Scientist: A lone tryptophan sits in a loop at the binding site of our target, a DUF739 family protein. The target sequence is: MAFNYSKLRGRIIEKYGSQTDFAKAFGCSDRTLSLKMTGKRPWKQIEILKAIKLLDLSEDDIQDYFFALEVQNI

The starting antibody Fv is: VH: EVQLVQSGAEVKKPGASVKVSCKASGYTNLALPMHWVRQAPGQGLEWIGGILPVRGDTVYRRKFQGRVTMTADTSTSTVYMELSSLRSEDTAVYYCARVNIYGAFGVWGQGTLVTVSS VL: DVQVTQSPSSLSASVGDRVTITCRSSQSLYDEDEYSYLSWYLHKPGKAPQLLIYEISNRASGVPDRFSGSGSGTDFTLTISSLQPEDFATYYCMQLTEDLVTFGQGTKVEIK

A model of the two together, with the target as the first chain:
Amino acid sequence: MAFNYSKLRGRIIEKYGSQTDFAKAFGCSDRTLSLKMTGKRPWKQIEILKAIKLLDLSEDDIQDYFFALEVQNI
Amino acid sequence: EVQLVQSGAEVKKPGASVKVSCKASGYTNLALPMHWVRQAPGQGLEWIGGILPVRGDTVYRRKFQGRVTMTADTSTSTVYMELSSLRSEDTAVYYCARVNIYGAFGVWGQGTLVTVSS
Amino acid sequence: DVQVTQSPSSLSASVGDRVTITCRSSQSLYDEDEYSYLSWYLHKPGKAPQLLIYEISNRASGVPDRFSGSGSGTDFTLTISSLQPEDFATYYCMQLTEDLVTFGQGTKVEIK
């Protein structure tokens, strides 16, 4: 199942200015964050909670930011 | 407001399996983990494991690894916990609970009594 | 594995008393760079547990202000400033770390 992280990426830029600055606040390397944002490394359950707090998001935002499905071609 | 409604009480013999359901009703968020916690008579709360319904990944307490299986049906907003090879020590009230964004169990099911007796 | 130990195991108190329950974790929650959470619950026979305190010191919605939480590192405290009749119950602390959950063994608060 592929997830679309474009909304998450936009919020990271909005709140932190760059993925590098967000990665520093989140406590991971730039490479680790890049792997998560491209779907090559999963977001652990507790990591989603931490990210939501850092990005000043709500419980209602989790679906749209972390679990939005990619638009599929038939 | 989210409510968690669990399946009814079960009586089982040693060696059998039990499957308890937990249905989320009202506003539901399947992107938050659901966990199972039990209390045996005269004992404290004991965590069993959890599942993230939207993705299906699970984490189990080591004690239950190999005997517990958690699954989710997102179309009905229901999670399940199946415990196999039941023993008398598994007699307990089983609760489901949902983790909130603050890492706490904010919403709990009403509990399901599972009695294991010969 | 994280271990969580509560003290005392039980206590007897009267309405109006100040009650203090402690929770000690084998793994520190001291730094925010850890994926750890600490919360407190009230549990009465025949009822589901109820969240009282989340993230160490924040009261859950609808929880009276006589309940407070504090602590840091490995030592945490739940305080009931003036015990009420509905507060006689068993109290649990809980630590969530790296997607694993550990409950303390519980503290039973009984009427004297």

Colleague: Every structure and outcome here reflects a computed view of the interface, with nothing measured at the bench. HC and LC mark the binder's heavy and light chains, each numbered sequentially.

Scientist: HC R55 hydrogen-bonds to the target's W43 backbone and rests against F67. Does R to W at position 55 outperform the starting design?

Colleague: No, it is predicted to underperform. No reliable pose emerges, but tryptophan probably cannot reproduce arginine's reach to that backbone.

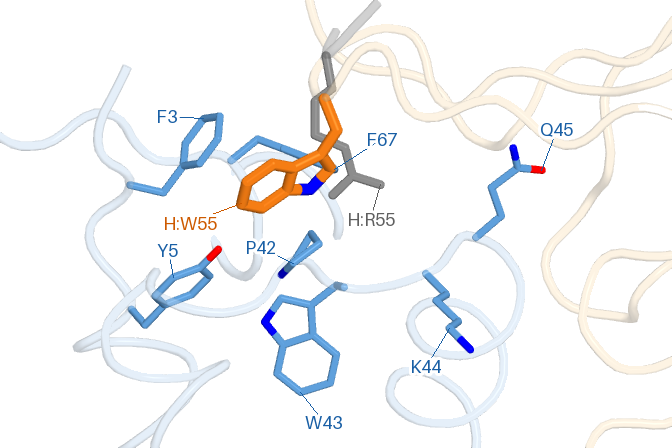
HC R to W at position 55, old side chain gray and new orange, with target residues including W43 and F67 in blue. Only one of the repeated predictions is pictured each time, with dashes for its possible hydrogen bonds; a bond that most other predictions lack is treated as absent in the text.

Scientist: LC S36 grazes target I46. How would S to R at position 36 change engagement?

Colleague: Predicted engagement is about unchanged. The arginine finds no lasting partner, and gains and losses elsewhere may cancel. The start remains the working design.

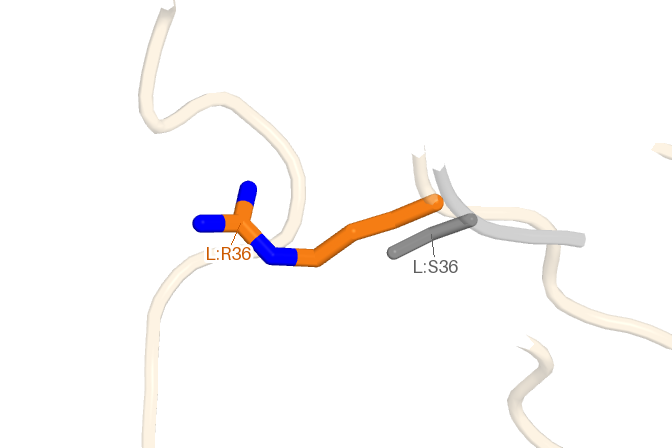
LC S to R at position 36, with no target residue close enough to draw.

Scientist: HC Y27 touches and hydrogen-bonds to target D60. Does Y to K at position 27 damage the interface?

Colleague: No, it is predicted to benefit binding, and it joins the working design. Lysine forms a salt bridge with D60, suggesting that this carboxylate prefers a charged partner. LC E98 also gains a salt bridge to target K44.

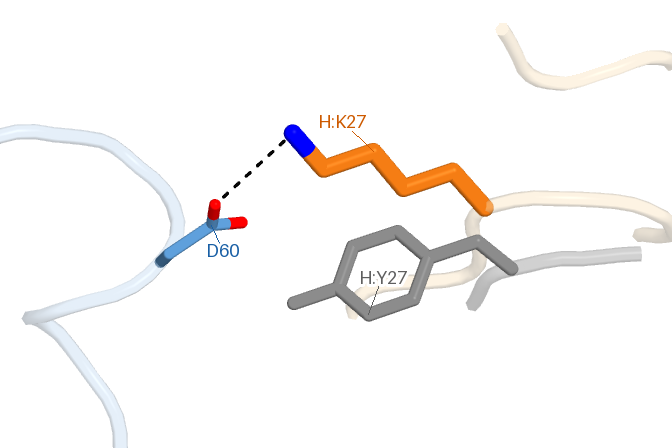
HC Y to K at position 27, beside target D60.

Scientist: HC D57 hydrogen-bonds to target Q45. Would D to Q at position 57 disrupt binding?

Colleague: Yes, predicted binding is severely disrupted. The pose is uncertain; extra length or lost charge could be responsible.

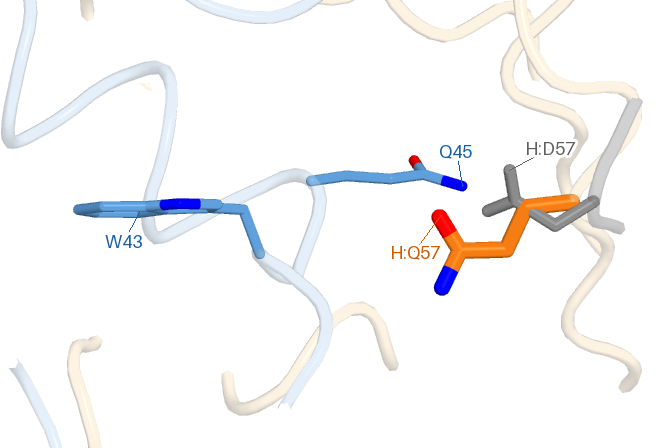
HC D to Q at position 57, near target W43 and Q45.

Scientist: LC D99 contacts target Q45 and I46, hydrogen-bonding to the latter's backbone. Would you expect D to F at position 99 to help?

Colleague: No, it is expected to hinder engagement. Phenylalanine holds no stable contact, and although LC E98 now touches target I46, that apparently cannot replace the hydrogen bond.

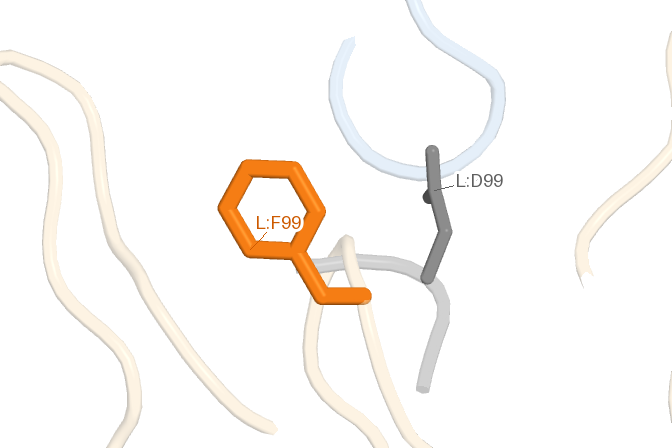
LC D to F at position 99, the old binder overlaid on the new pose, with no target residue close enough to draw.

Scientist: HC P33 lies against target Q45, and HC G103 brushes target L49. Is P to T at position 33, with G to D at position 103, a gain or a loss?

Colleague: A large predicted loss, without a dependable pose. A charge beside leucine may be costly, but this round cannot separate the edits.

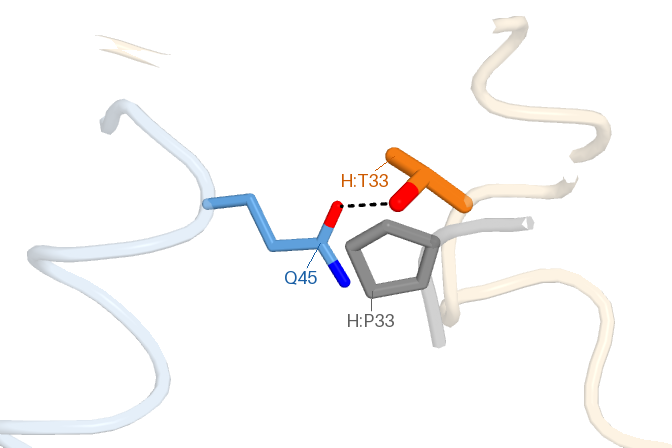
HC P to T at position 33, beside target Q45.

Scientist: LC E32 has no regular partner, and LC L96 skims target I46. Does E to T at position 32, with L to T at position 96, beat the working design?

Colleague: No, computed performance is on par, so neither stays. LC T32 grazes target K50 and LC T96 settles against target I46, apparently adding little.

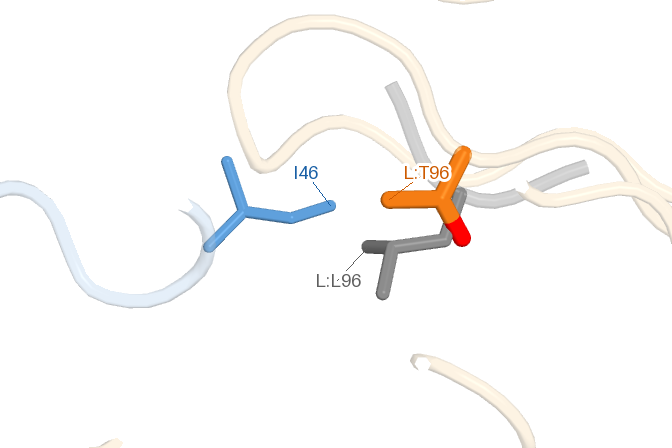
LC L to T at position 96, beside target I46.

Scientist: HC D57 bonds to target Q45, while LC Y35 lies across target I46, E47 and K50. How would D to E at position 57, with Y to E at position 35, alter engagement?

Colleague: They weaken modelled engagement. LC E35 still touches target I46 and gains a salt bridge to K50, but HC E57 scarcely meets target Q45. Losing the hydrogen bond, the aromatic ring or both may outweigh the bridge.

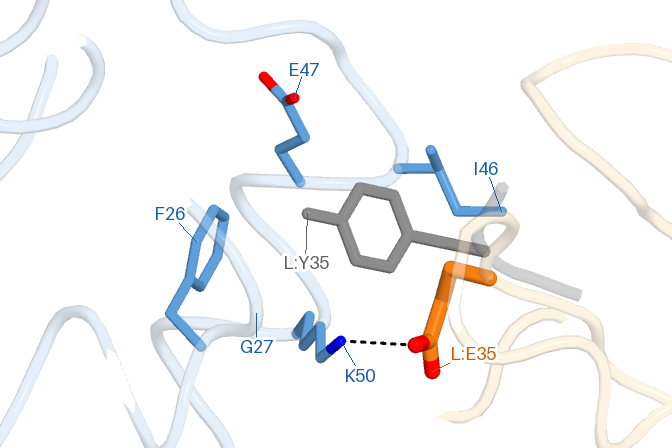
LC Y to E at position 35, near target I46, E47 and K50.

Scientist: HC L52 contacts target Q45 and F67, and LC L96 just reaches target I46. Does L to I at position 52, with L to K at position 96, harm the interface?

Colleague: Yes, predicted binding suffers greatly, and the placement is unreliable. Altered branching or a charge near I46 might explain it.

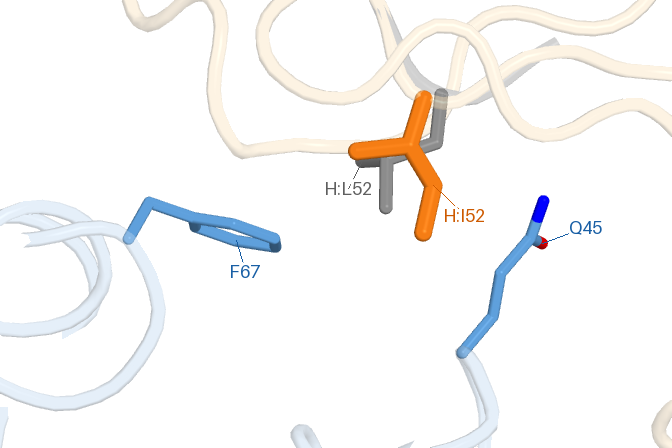
HC L to I at position 52, near target Q45 and F67.

Scientist: Would HC D to H at position 57, replacing that hydrogen-bond partner of target Q45, disrupt binding?

Colleague: Yes, sharply in the prediction, leaving no trustworthy pose. Together with the glutamine and glutamate rounds, this suggests a short carboxylate fits best.

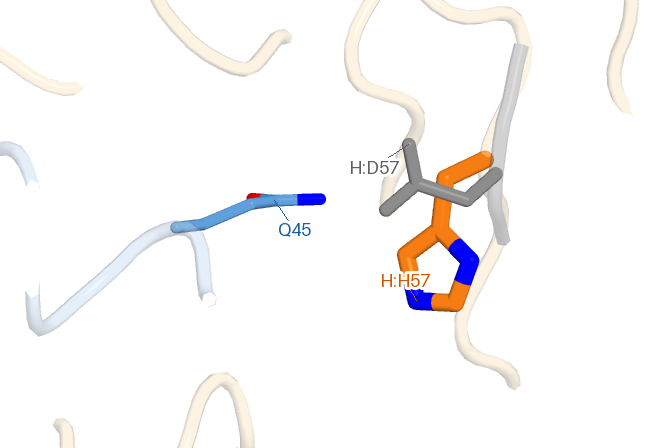
HC D to H at position 57, beside target Q45.

Scientist: HC L32 nestles against target E59 and I62. Should L to F at position 32 help?

Colleague: No, it is expected to hinder binding badly. The geometry is unresolved, though the ring may be too bulky.

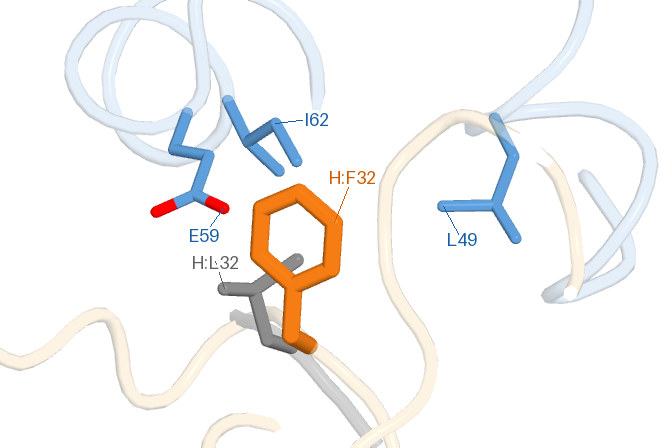
HC L to F at position 32, near target L49, E59 and I62.

Scientist: Take that leucine with HC R55, the partner of target W43 and F67. Is L to W at position 32, plus R to K at position 55, a gain or a loss?

Colleague: Seemingly a heavy loss, with no convincing predicted pose. Tryptophan may crowd the site, and lysine lacks arginine's flat hydrogen-bonding group, but either could be responsible.

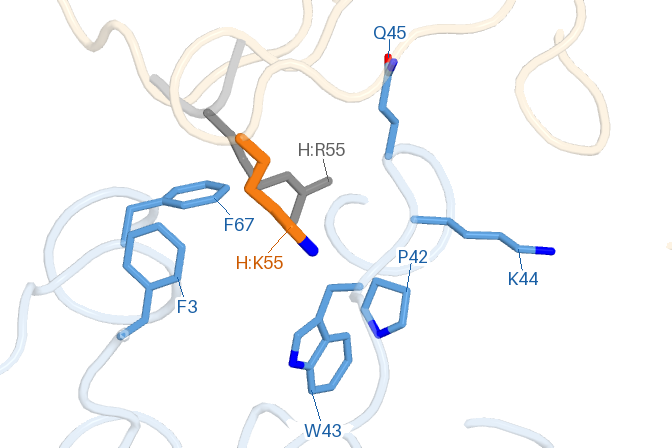
HC R to K at position 55, near target F3, W43 and F67.

Scientist: HC G103 only brushes target L49. Does G to Y at position 103 outperform the working design?

Colleague: No, it underperforms in the prediction. Tyrosine hydrogen-bonds to the target backbone at I46 and K50 and presses against I46 and L49, while LC D99 loses touch with target Q45. These richer contacts don't explain the decline.

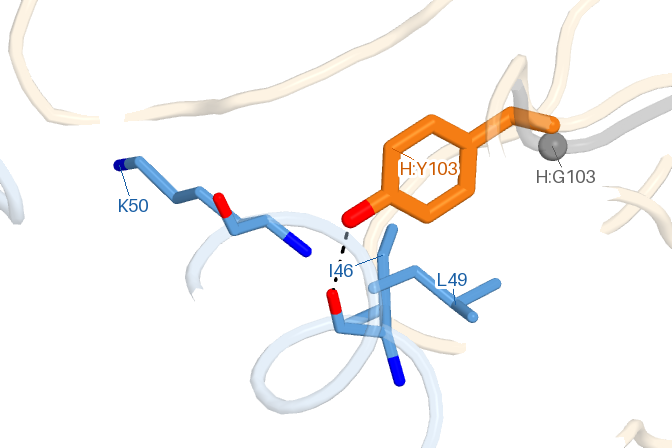
HC G to Y at position 103, near target I46, L49 and K50.

Scientist: HC A31 sits against target I62 and F67, and LC V101 has no lasting contact. How would A to G at position 31, with V to T at position 101, change engagement?

Colleague: They strengthen predicted engagement, and both are kept. HC G31 only grazes those residues, and LC T101 has no partner. LC E98 gains contact with target K44 and I46 as LC D99 releases target Q45 and I46. Perhaps the loops settle differently.

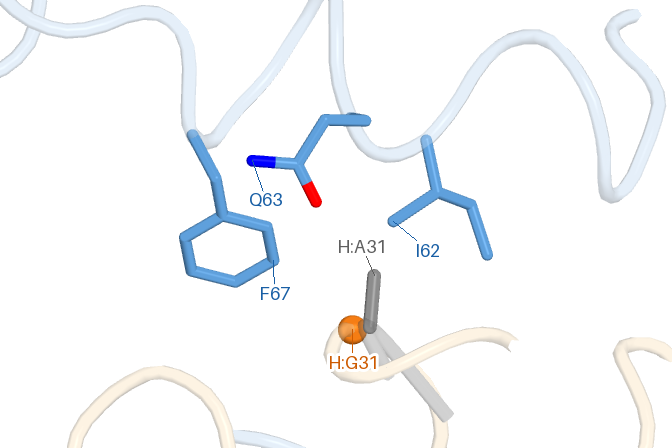
HC A to G at position 31, near target I62, Q63 and F67.

Scientist: Given that light touch on target I62 and F67, does HC G to A at position 31 damage the interface?

Colleague: Yes, computed binding suffers, although the closer packing returns. Since LC T101 is still present, glycine itself matters, possibly through its backbone freedom. It stays.

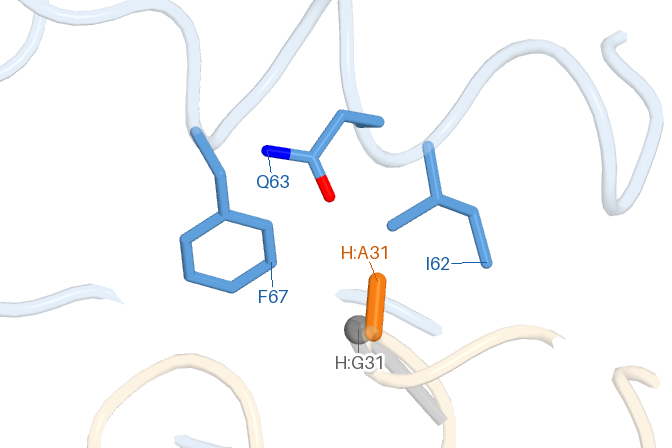
HC G to A at position 31, near target I62, Q63 and F67.

Scientist: HC P33 leans on target Q45. Would P to N at position 33 disrupt binding?

Colleague: No, it greatly enhances predicted binding and enters the working design. HC N33 touches target Q45, and the backbones of HC N33 and HC G31 both hydrogen-bond to it, while HC L52 loses that contact. Replacing proline frees a backbone NH, which plausibly suits glutamine's amide.

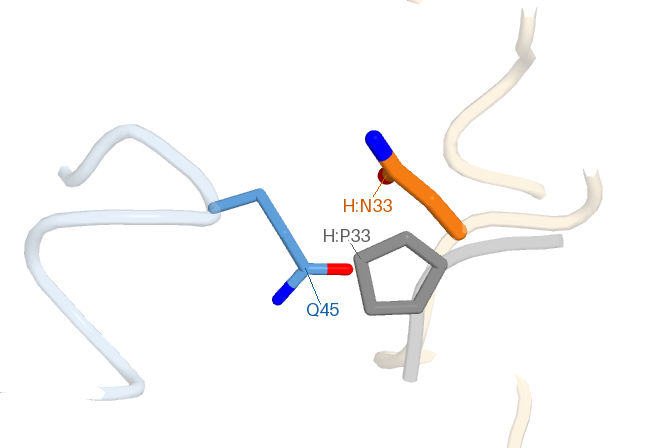
HC P to N at position 33, beside target Q45.

Scientist: With HC N33 holding target Q45 that way, would you expect N to W at position 33 to help?

Colleague: No, it is expected to hinder engagement severely. Tryptophan still touches Q45, but both backbone bonds vanish, as does LC E98's bond to the target's I46 backbone. New contacts, including a hydrogen bond from HC H35 to target Q45, apparently cannot compensate. Removing proline thus seems insufficient if the replacement is bulky.

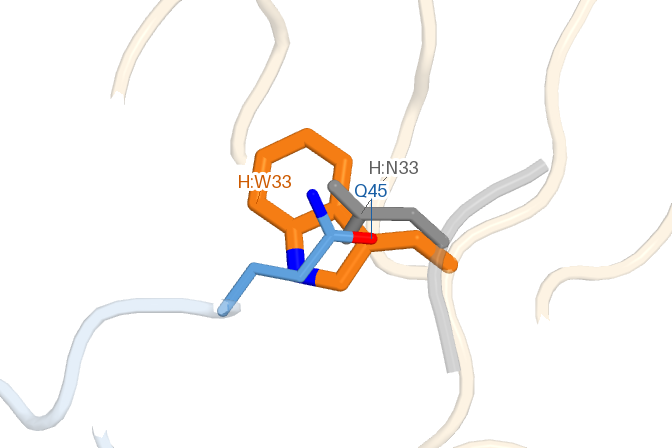
HC N to W at position 33, beside target Q45.

Scientist: Which design comes out best overall?

Colleague: The one with HC K27, HC G31, HC N33 and LC T101, predicted to be far better than the start, with a confidently modelled interface: VH: EVQLVQSGAEVKKPGASVKVSCKASGKTNLGLNMHWVRQAPGQGLEWIGGILPVRGDTVYRRKFQGRVTMTADTSTSTVYMELSSLRSEDTAVYYCARVNIYGAFGVWGQGTLVTVSS VL: DVQVTQSPSSLSASVGDRVTITCRSSQSLYDEDEYSYLSWYLHKPGKAPQLLIYEISNRASGVPDRFSGSGSGTDFTLTISSLQPEDFATYYCMQLTEDLTTFGQGTKVEIK

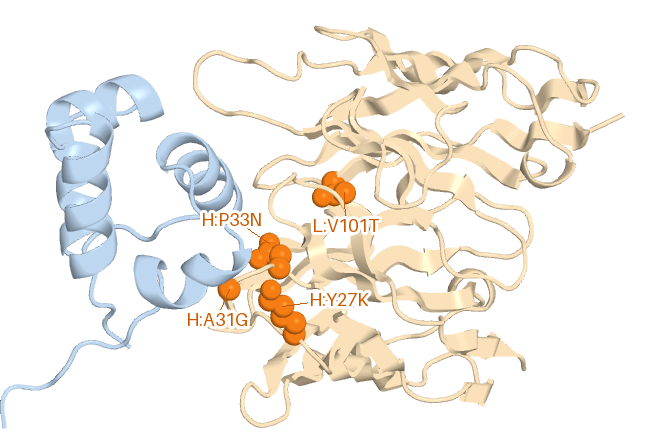
The final complex, target pale blue and binder pale orange, with side chains that differ from the start as orange spheres.

Scientist: What does this target want from a binder?

Colleague: The predictions favor backbone hydrogen bonds to target Q45, from glycine at HC 31 and asparagine at HC 33. They also favor complementary charges: HC K27 for target D60, HC R98 for target E59, and LC E55 for target K53, though the latter two pairs are untested by edits.

For packing, HC L32 meets target I62, HC L52 and HC V54 cover target F67, and LC Y35 and LC Y37 line the target helix from I46 to K50. Arginine is preferred at HC 55, reaching the target's W43 backbone. So is aspartate at HC 57, although its bond to target Q45 is not among the final contacts.

The predictions disfavor the aromatic replacements tried at HC 32, 33, 55, 57 and 103 and at LC 99, even where they add contacts.